Q: What is the target, and where does the binder sit?

A: It is a Helicobacter GTP cyclohydrolase, possibly just one domain. A nanobody sits against its helices and a neighbouring strand. All structures and binding changes here are computed, with nothing measured at the bench.

Q: Here is the target: MNKLFLIKITYIKPIEIVEKIRPMHRDYLKEGYKNKLLLLSGPHKEYNNKLGGIIIGKFKDMAQADNFAKNDPFYLNQTATYEIIEFEAVLFDNTLEKLFCNE

And here is the starting nanobody: QVQLQESGGGLVQAGGSLRLSCAASGRTFSLSSMGWFRQAPGKEREFVATILLSSGRTYYTDSVKGRFTISRDNAKNTVYLQMNSLKPDDTAVYYCAAVDTSRPSSEITGKDFYWGQGTQVTVSS

Predicted complex (target, then binder):
Amino acid sequence: MNKLFLIKITYIKPIEIVEKIRPMHRDYLKEGYKNKLLLLSGPHKEYNNKLGGIIIGKFKDMAQADNFAKNDPFYLNQTATYEIIEFEAVLFDNTLEKLFCNE
Amino acid sequence: QVQLQESGGGLVQAGGSLRLSCAASGRTFSLSSMGWFRQAPGKEREFVATILLSSGRTYYTDSVKGRFTISRDNAKNTVYLQMNSLKPDDTAVYYCAAVDTSRPSSEITGKDFYWGQGTQVTVSS
């Protein structure tokens, strides 16, 4: 049974460096969508003078989510740190039911 | 738990080639990637190339694309960096790096990297 995870990415390098790595990161995420692990992702607006992104995905457990994050080109290039939070979809729009309710 | 040993560095004229090797020993079954960083005098350590061990997928920094190739020998827990068309700007200490995923965490801050001692590459003009 797959569980829902929020992965919060925080950039730790200047934006110029982040932008050079972003194409590799996006190619990696496309594989995550192809493998049906990811539901939604994108950069967040500036918060506490920090930039980063959010990924919502379905993983078997924390170990799989952790492994997914540690294979991200942002991590491999030492460009970001990550915070991983498991959560439950208790309430959601009916149009999202198929995304949350497989397996 | 994991030890990394680089070899193959040295002095080479511009336009020449070198092949770096990195052998991993210890509890290597939990490594998810191996790769290379480099540090020139007075500069920060920078990413060069990495290979994902499960898929074989590779990533390179822009300045080495087309000149450097990372590869692995599955039987020996060893990765190689073939460096062709070397330039003086490639002069640096090259560090092998590996990422371990045996300890999952809700906070990922870079503590999962293992590092070798480094091997000097010097490219003369």

How do we follow the changes?

A: Numbering is sequential along each chain, with no antibody scheme. Swaps are always in the binder, and each round is compared with the parent, the best design so far.

Q: Can the V99→S, D112→W variant out-bind the parent?

A: No, it is predicted to fall far short. In the parent's CDR3, V99 rests on target Y75, while D112 hydrogen-bonds to that tyrosine and forms a salt bridge with target K70. The variant finds no reliable pose, perhaps because serine offers less nonpolar surface and tryptophan replaces a charge with bulk.

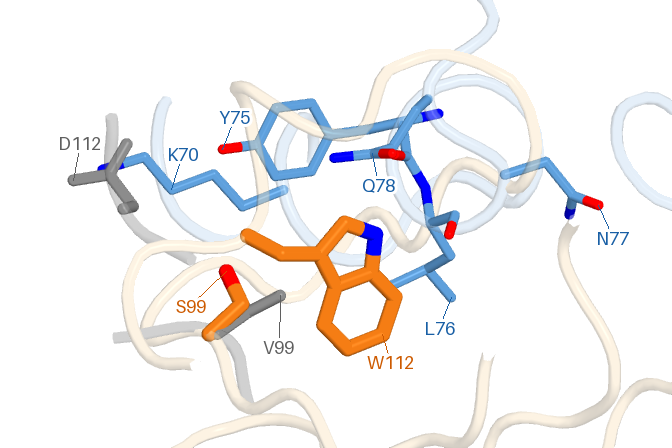
V99→S and D112→W overlaid on the parent's pose near target K70 and Y75, with old side chains gray, new ones orange and target residues blue. Only one of the repeated predictions is pictured each time, with dashes for its possible hydrogen bonds; the text counts only contacts that most of the models share.

Q: Does the L52→I, R57→T variant lose affinity?

A: No, predicted affinity is preserved, and the parent stays. In CDR2, isoleucine touches target N71 just as leucine does. Threonine gives up the salt bridge from R57 to target E31, which suggests that this pairing is dispensable.

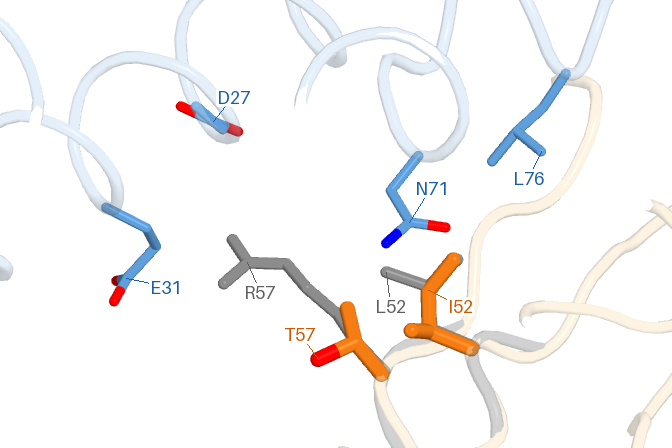
L52→I and R57→T with target E31 and N71.

Q: Should I prioritize T50→V with D112→I?

A: No, predicted binding falls sharply. CDR2's T50 lies against target L76, which valine might be expected to suit. Isoleucine, however, cannot reproduce D112's polar bonds to target K70 and Y75. That is a plausible cause, though the variant's placement is too uncertain to tell.

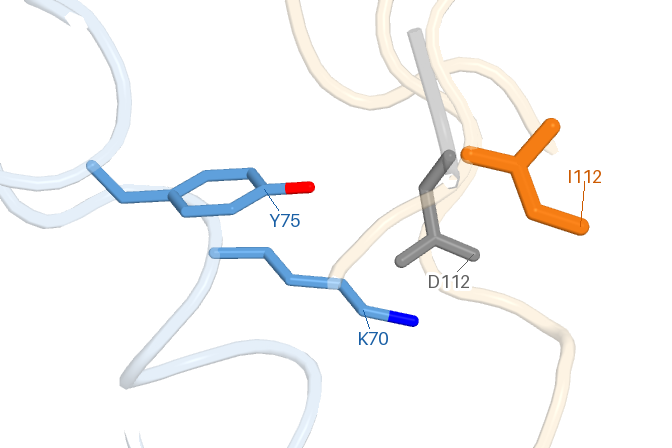
D112→I overlaid on the parent's pose beside target K70 and Y75.

Q: If the binder carried I108→K and F113→L, would binding strengthen?

A: No, it is expected to weaken greatly, with no dependable pose. In CDR3, I108 nestles among target D66, K70, Y75, Y82 and I84, and F113 covers target Y75, L76 and Q78. Lysine would bring a positive charge near target K70, and leucine removes an aromatic face, so either could be responsible.

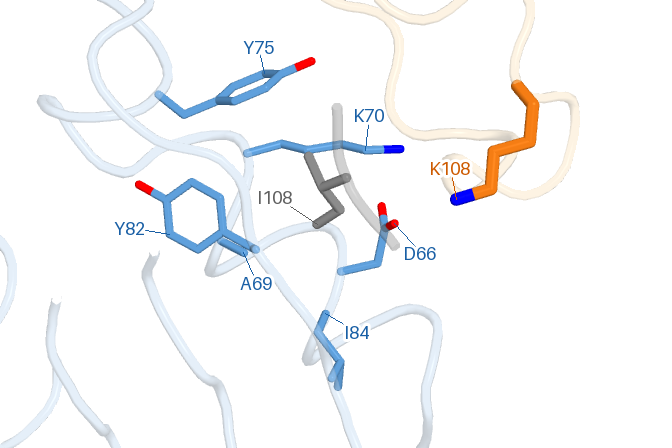
I108→K overlaid on the parent's pose among target D66, K70, Y75, Y82 and I84.

Q: True or false: L52→M with T101→P changes binding very little.

A: False; predicted binding deteriorates badly. The parent's L52 touches target N71, and its T101 lies against target N67 and K70. The variant has no convincing placement. Proline may distort CDR3 by restricting its backbone, but the longer methionine could also contribute.

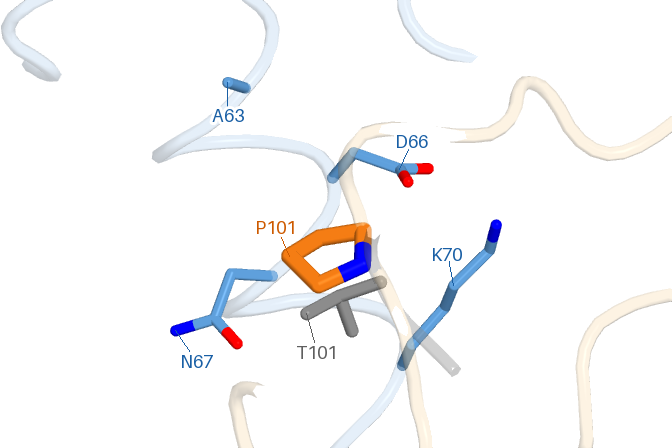
T101→P near target N67 and K70.

Q: Can the R103→K, D112→S variant beat the parent?

A: No, the prediction is a tie, so neither swap is kept. Either side chain at CDR3 position 103 only grazes target D66 and K70. Serine 112 replaces the salt bridge to target K70 with a hydrogen bond, while binder D100 and T109 gain backbone hydrogen bonds to target K70 and Y75, respectively. These may compensate for the missing charge.

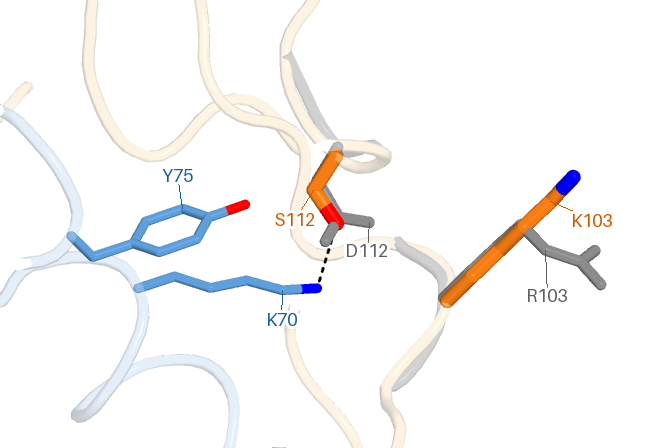
R103→K and D112→S with target K70 and Y75.

Q: Does the S106→L, I108→Y variant lose affinity?

A: Yes, predicted affinity drops steeply, and the pose becomes uncertain. Binder S106 and I108 pair backbone to backbone with target I84 and Y82, respectively, like adjacent strands in a sheet. Larger side chains may crowd that close approach.

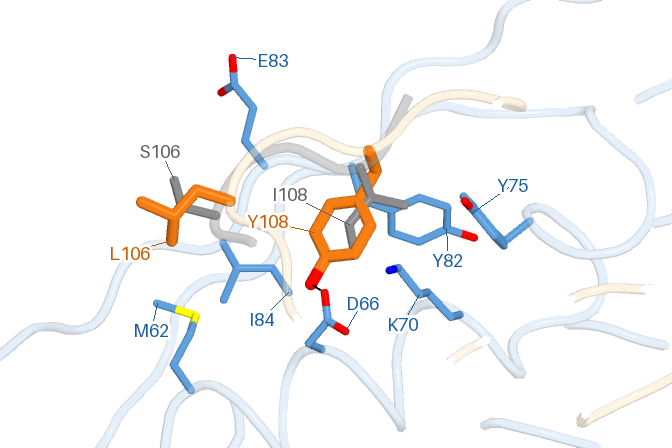
S106→L and I108→Y near target Y75, Y82 and I84.

Q: Should I prioritize S106→G with G110→E?

A: Yes, predicted binding rises, and this becomes the parent. Glycine 106 keeps the backbone bond to target I84. Nearby in CDR3, position 110 goes from brushing target Y75 to brushing target Q78. The backbone bonds from binder D100 and T109 to target K70 and Y75 appear, and binder L52 reaches target L76, although binder S32 loses its hydrogen bond to target N71. The loop may settle better, but neither swap can be credited alone.

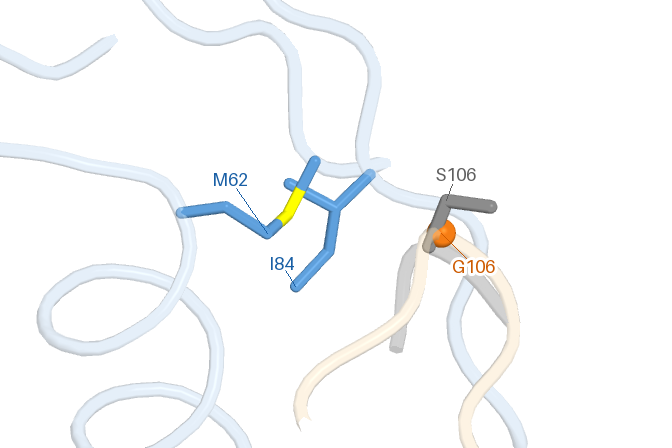
S106→G beside target M62 and I84.

Q: Would P104→I with I108→V strengthen binding?

A: No, binding is predicted to weaken considerably, without a trustworthy pose. CDR3's P104 sits against target M62, A63 and D66, and its ring may hold the loop's shape. Isoleucine removes that restraint, while valine at 108 may underfill the space by target Y75, Y82 and I84.

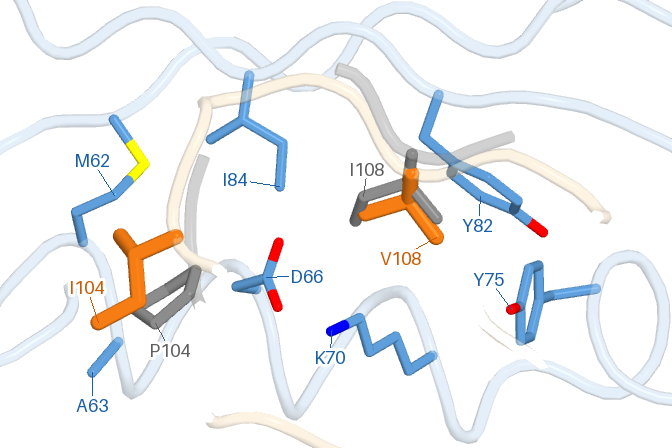
P104→I and I108→V with target M62, A63, D66, Y75 and I84.

Q: True or false: R103→N with F113→Y makes little difference.

A: False; modelled binding is much worse. Asparagine loses R103's faint contact with target K70. Tyrosine 113 still lies on target Y75 and Q78 but no longer packs against target L76, and it hydrogen-bonds to the backbone of target Y75 and L76. Accommodating a hydroxyl may cost more than it returns, though these contacts do not clearly explain so large a drop.

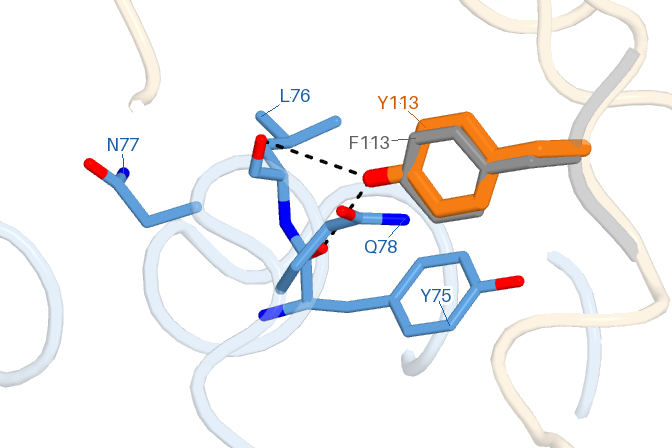
F113→Y beside target Y75, L76 and Q78.

Q: Can the S32→N, F113→G variant out-bind the parent?

A: No, it trails far behind in the prediction and has no settled pose. CDR1's S32 now only skims target N67, K70 and N71. Glycine strips away the whole ring that covers target Y75, L76 and Q78, making it the likelier culprit.

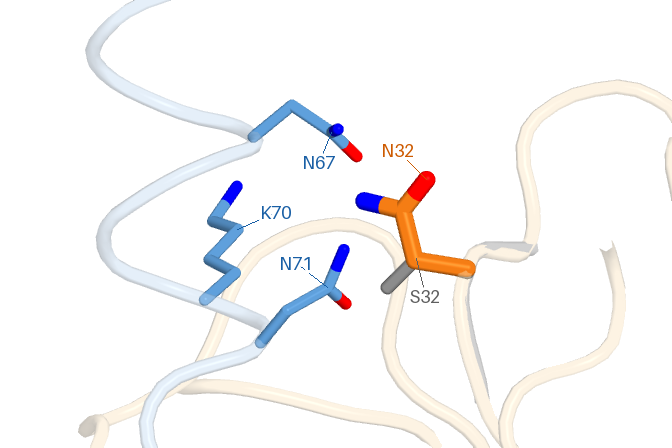
S32→N overlaid on the parent's pose near target N67, K70 and N71.

Q: Does the Y59→F, S105→D variant lose affinity?

A: No, it gains predicted affinity and becomes the parent. In CDR2, phenylalanine keeps tyrosine's contacts with target M24, P73 and L76, a nonpolar patch that may prefer a ring without a hydroxyl. In CDR3, S105 lightly touches target M62, D66 and I84, whereas aspartate only brushes target D66. The contacts do not reveal which swap helps.

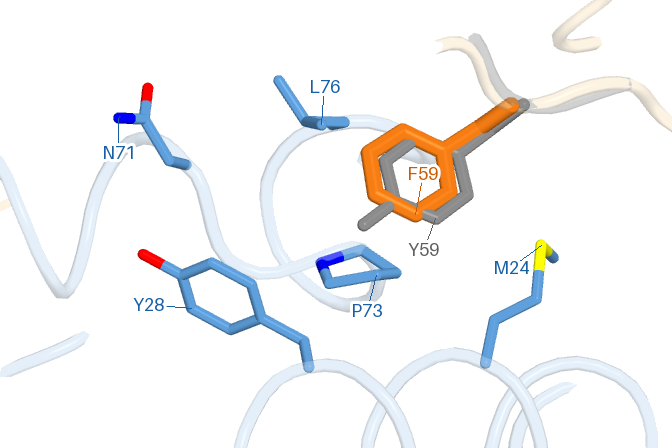
Y59→F against target M24, P73 and L76.

Q: Should I prioritize G106→R with T109→P?

A: No, predicted binding falls a long way, and no firm pose emerges. Binder G106 bonds to the backbone of target I84, while T109 makes its backbone bond to target Y75 and rests on target T81. Arginine may crowd the strand pairing, and proline lacks a backbone NH to donate.

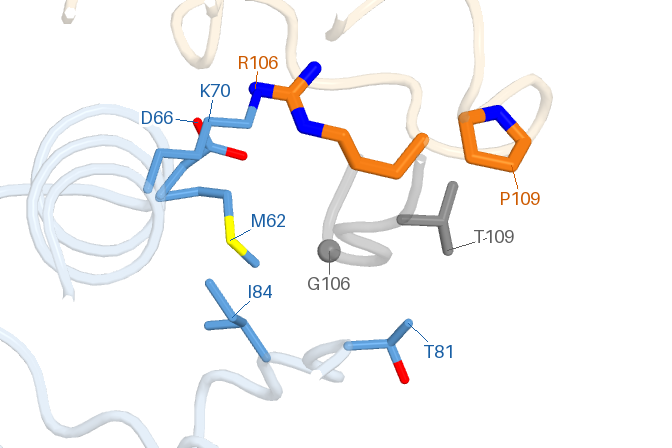
G106→R and T109→P overlaid on the parent's pose near target T81 and I84.

Q: With T101→V and F113→M, would binding get stronger?

A: No, it is expected to get much weaker, with the placement in doubt. Binder T101 now only grazes target D66, N67 and K70, whereas F113 packs against target Y75 and Q78. Flexible methionine may be a poor substitute for a flat ring, though valine could also disturb the loop.

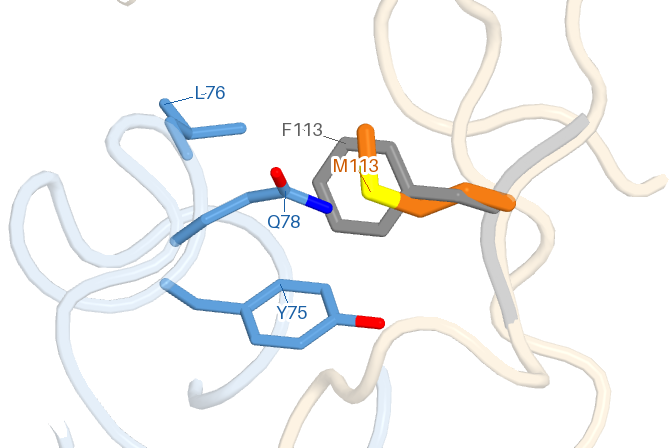
F113→M overlaid on the parent's pose beside target Y75, L76 and Q78.

Q: True or false: D100→A with D105→H barely changes binding.

A: False; computed binding deteriorates markedly. Alanine keeps D100's backbone bond to target K70, and histidine loses D105's light touch on target D66. The unchanged binder D112 also loses its salt bridge to target K70, so the effect may be indirect, through the shape or charge of CDR3.

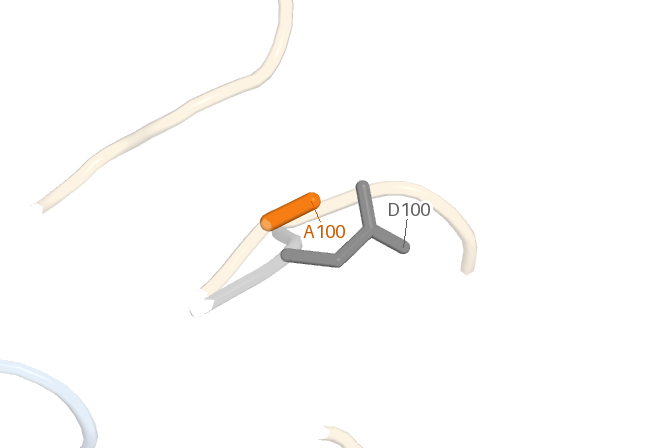
Close-up of D100→A, with no target residue near enough to be drawn.

Q: Can the V99→L, D112→S variant outdo the parent?

A: No, it is predicted to fall well short and lacks a reliable pose. Binder V99 fits against target K70 and Y75, next to D112's salt bridge. Serine 112 is tolerated alongside R103→K, so suspicion falls on the larger leucine, although that comparison involves a different parent.

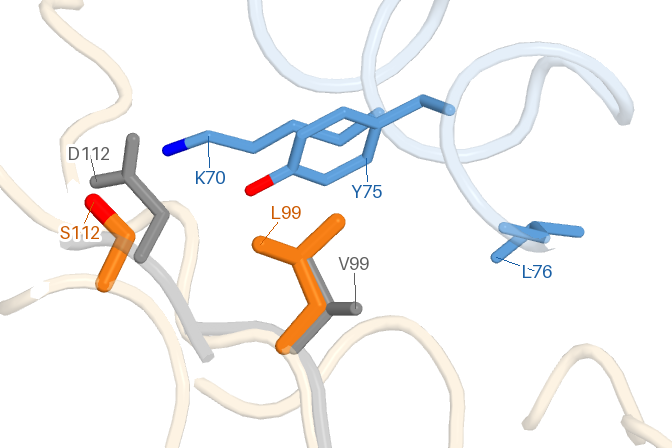
V99→L and D112→S overlaid on the parent's pose near target K70 and Y75.

Q: Does the R57→K, D112→Y variant lose affinity?

A: Yes, much of the predicted affinity goes, along with a credible pose. The parent's R57 pairs with target E31, and its D112 with target K70. Lysine keeps the charge at 57, where even threonine is tolerated, so bulky, neutral tyrosine is the more probable cause.

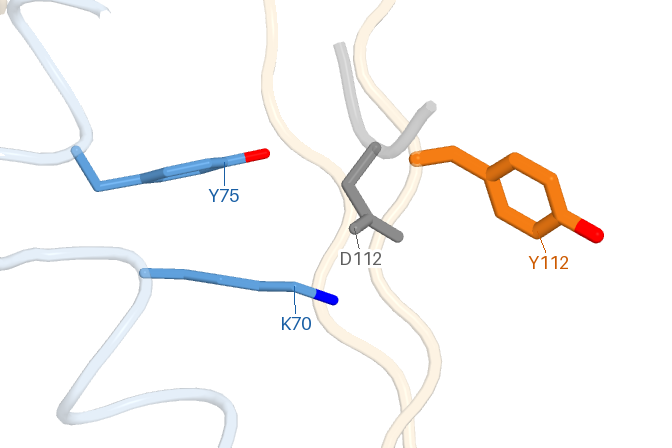
D112→Y overlaid on the parent's pose beside target K70 and Y75.

Q: Which design comes out best overall?

A: The one carrying Y59→F, S105→D, S106→G and G110→E. It is predicted to bind better than the start, with a confidently modelled interface.

Its sequence is: QVQLQESGGGLVQAGGSLRLSCAASGRTFSLSSMGWFRQAPGKEREFVATILLSSGRTFYTDSVKGRFTISRDNAKNTVYLQMNSLKPDDTAVYYCAAVDTSRPDGEITEKDFYWGQGTQVTVSS

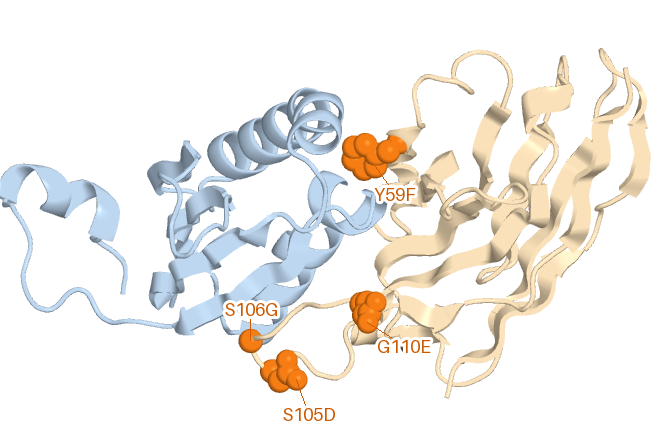
The final complex, with the target pale blue, the binder pale orange and side chains that differ from the start as orange spheres.

Q: What does this target want from a binder?

A: The predictions favor a CDR3 that pairs its backbone with target Y82 and I84 and packs around target K70 and Y75. On the binder, that means isoleucine at 108, phenylalanine at 113, valine at 99, proline at 104 and a small residue at 106. Position 112 suits a small polar partner for target K70, preferably the original aspartate.

Outside CDR3, the favored design sets F59 on target M24, P73 and L76, while framework F37, F47 and W115, never varied, cover target L76, N77 and Q78. Binder positions 52 and 57 appear more forgiving.

The predictions argue against bulk at 106 or 112, replacing I108 or F113, and proline at 101 or 109. Because every swap comes paired with another, these preferences for single positions remain inferences.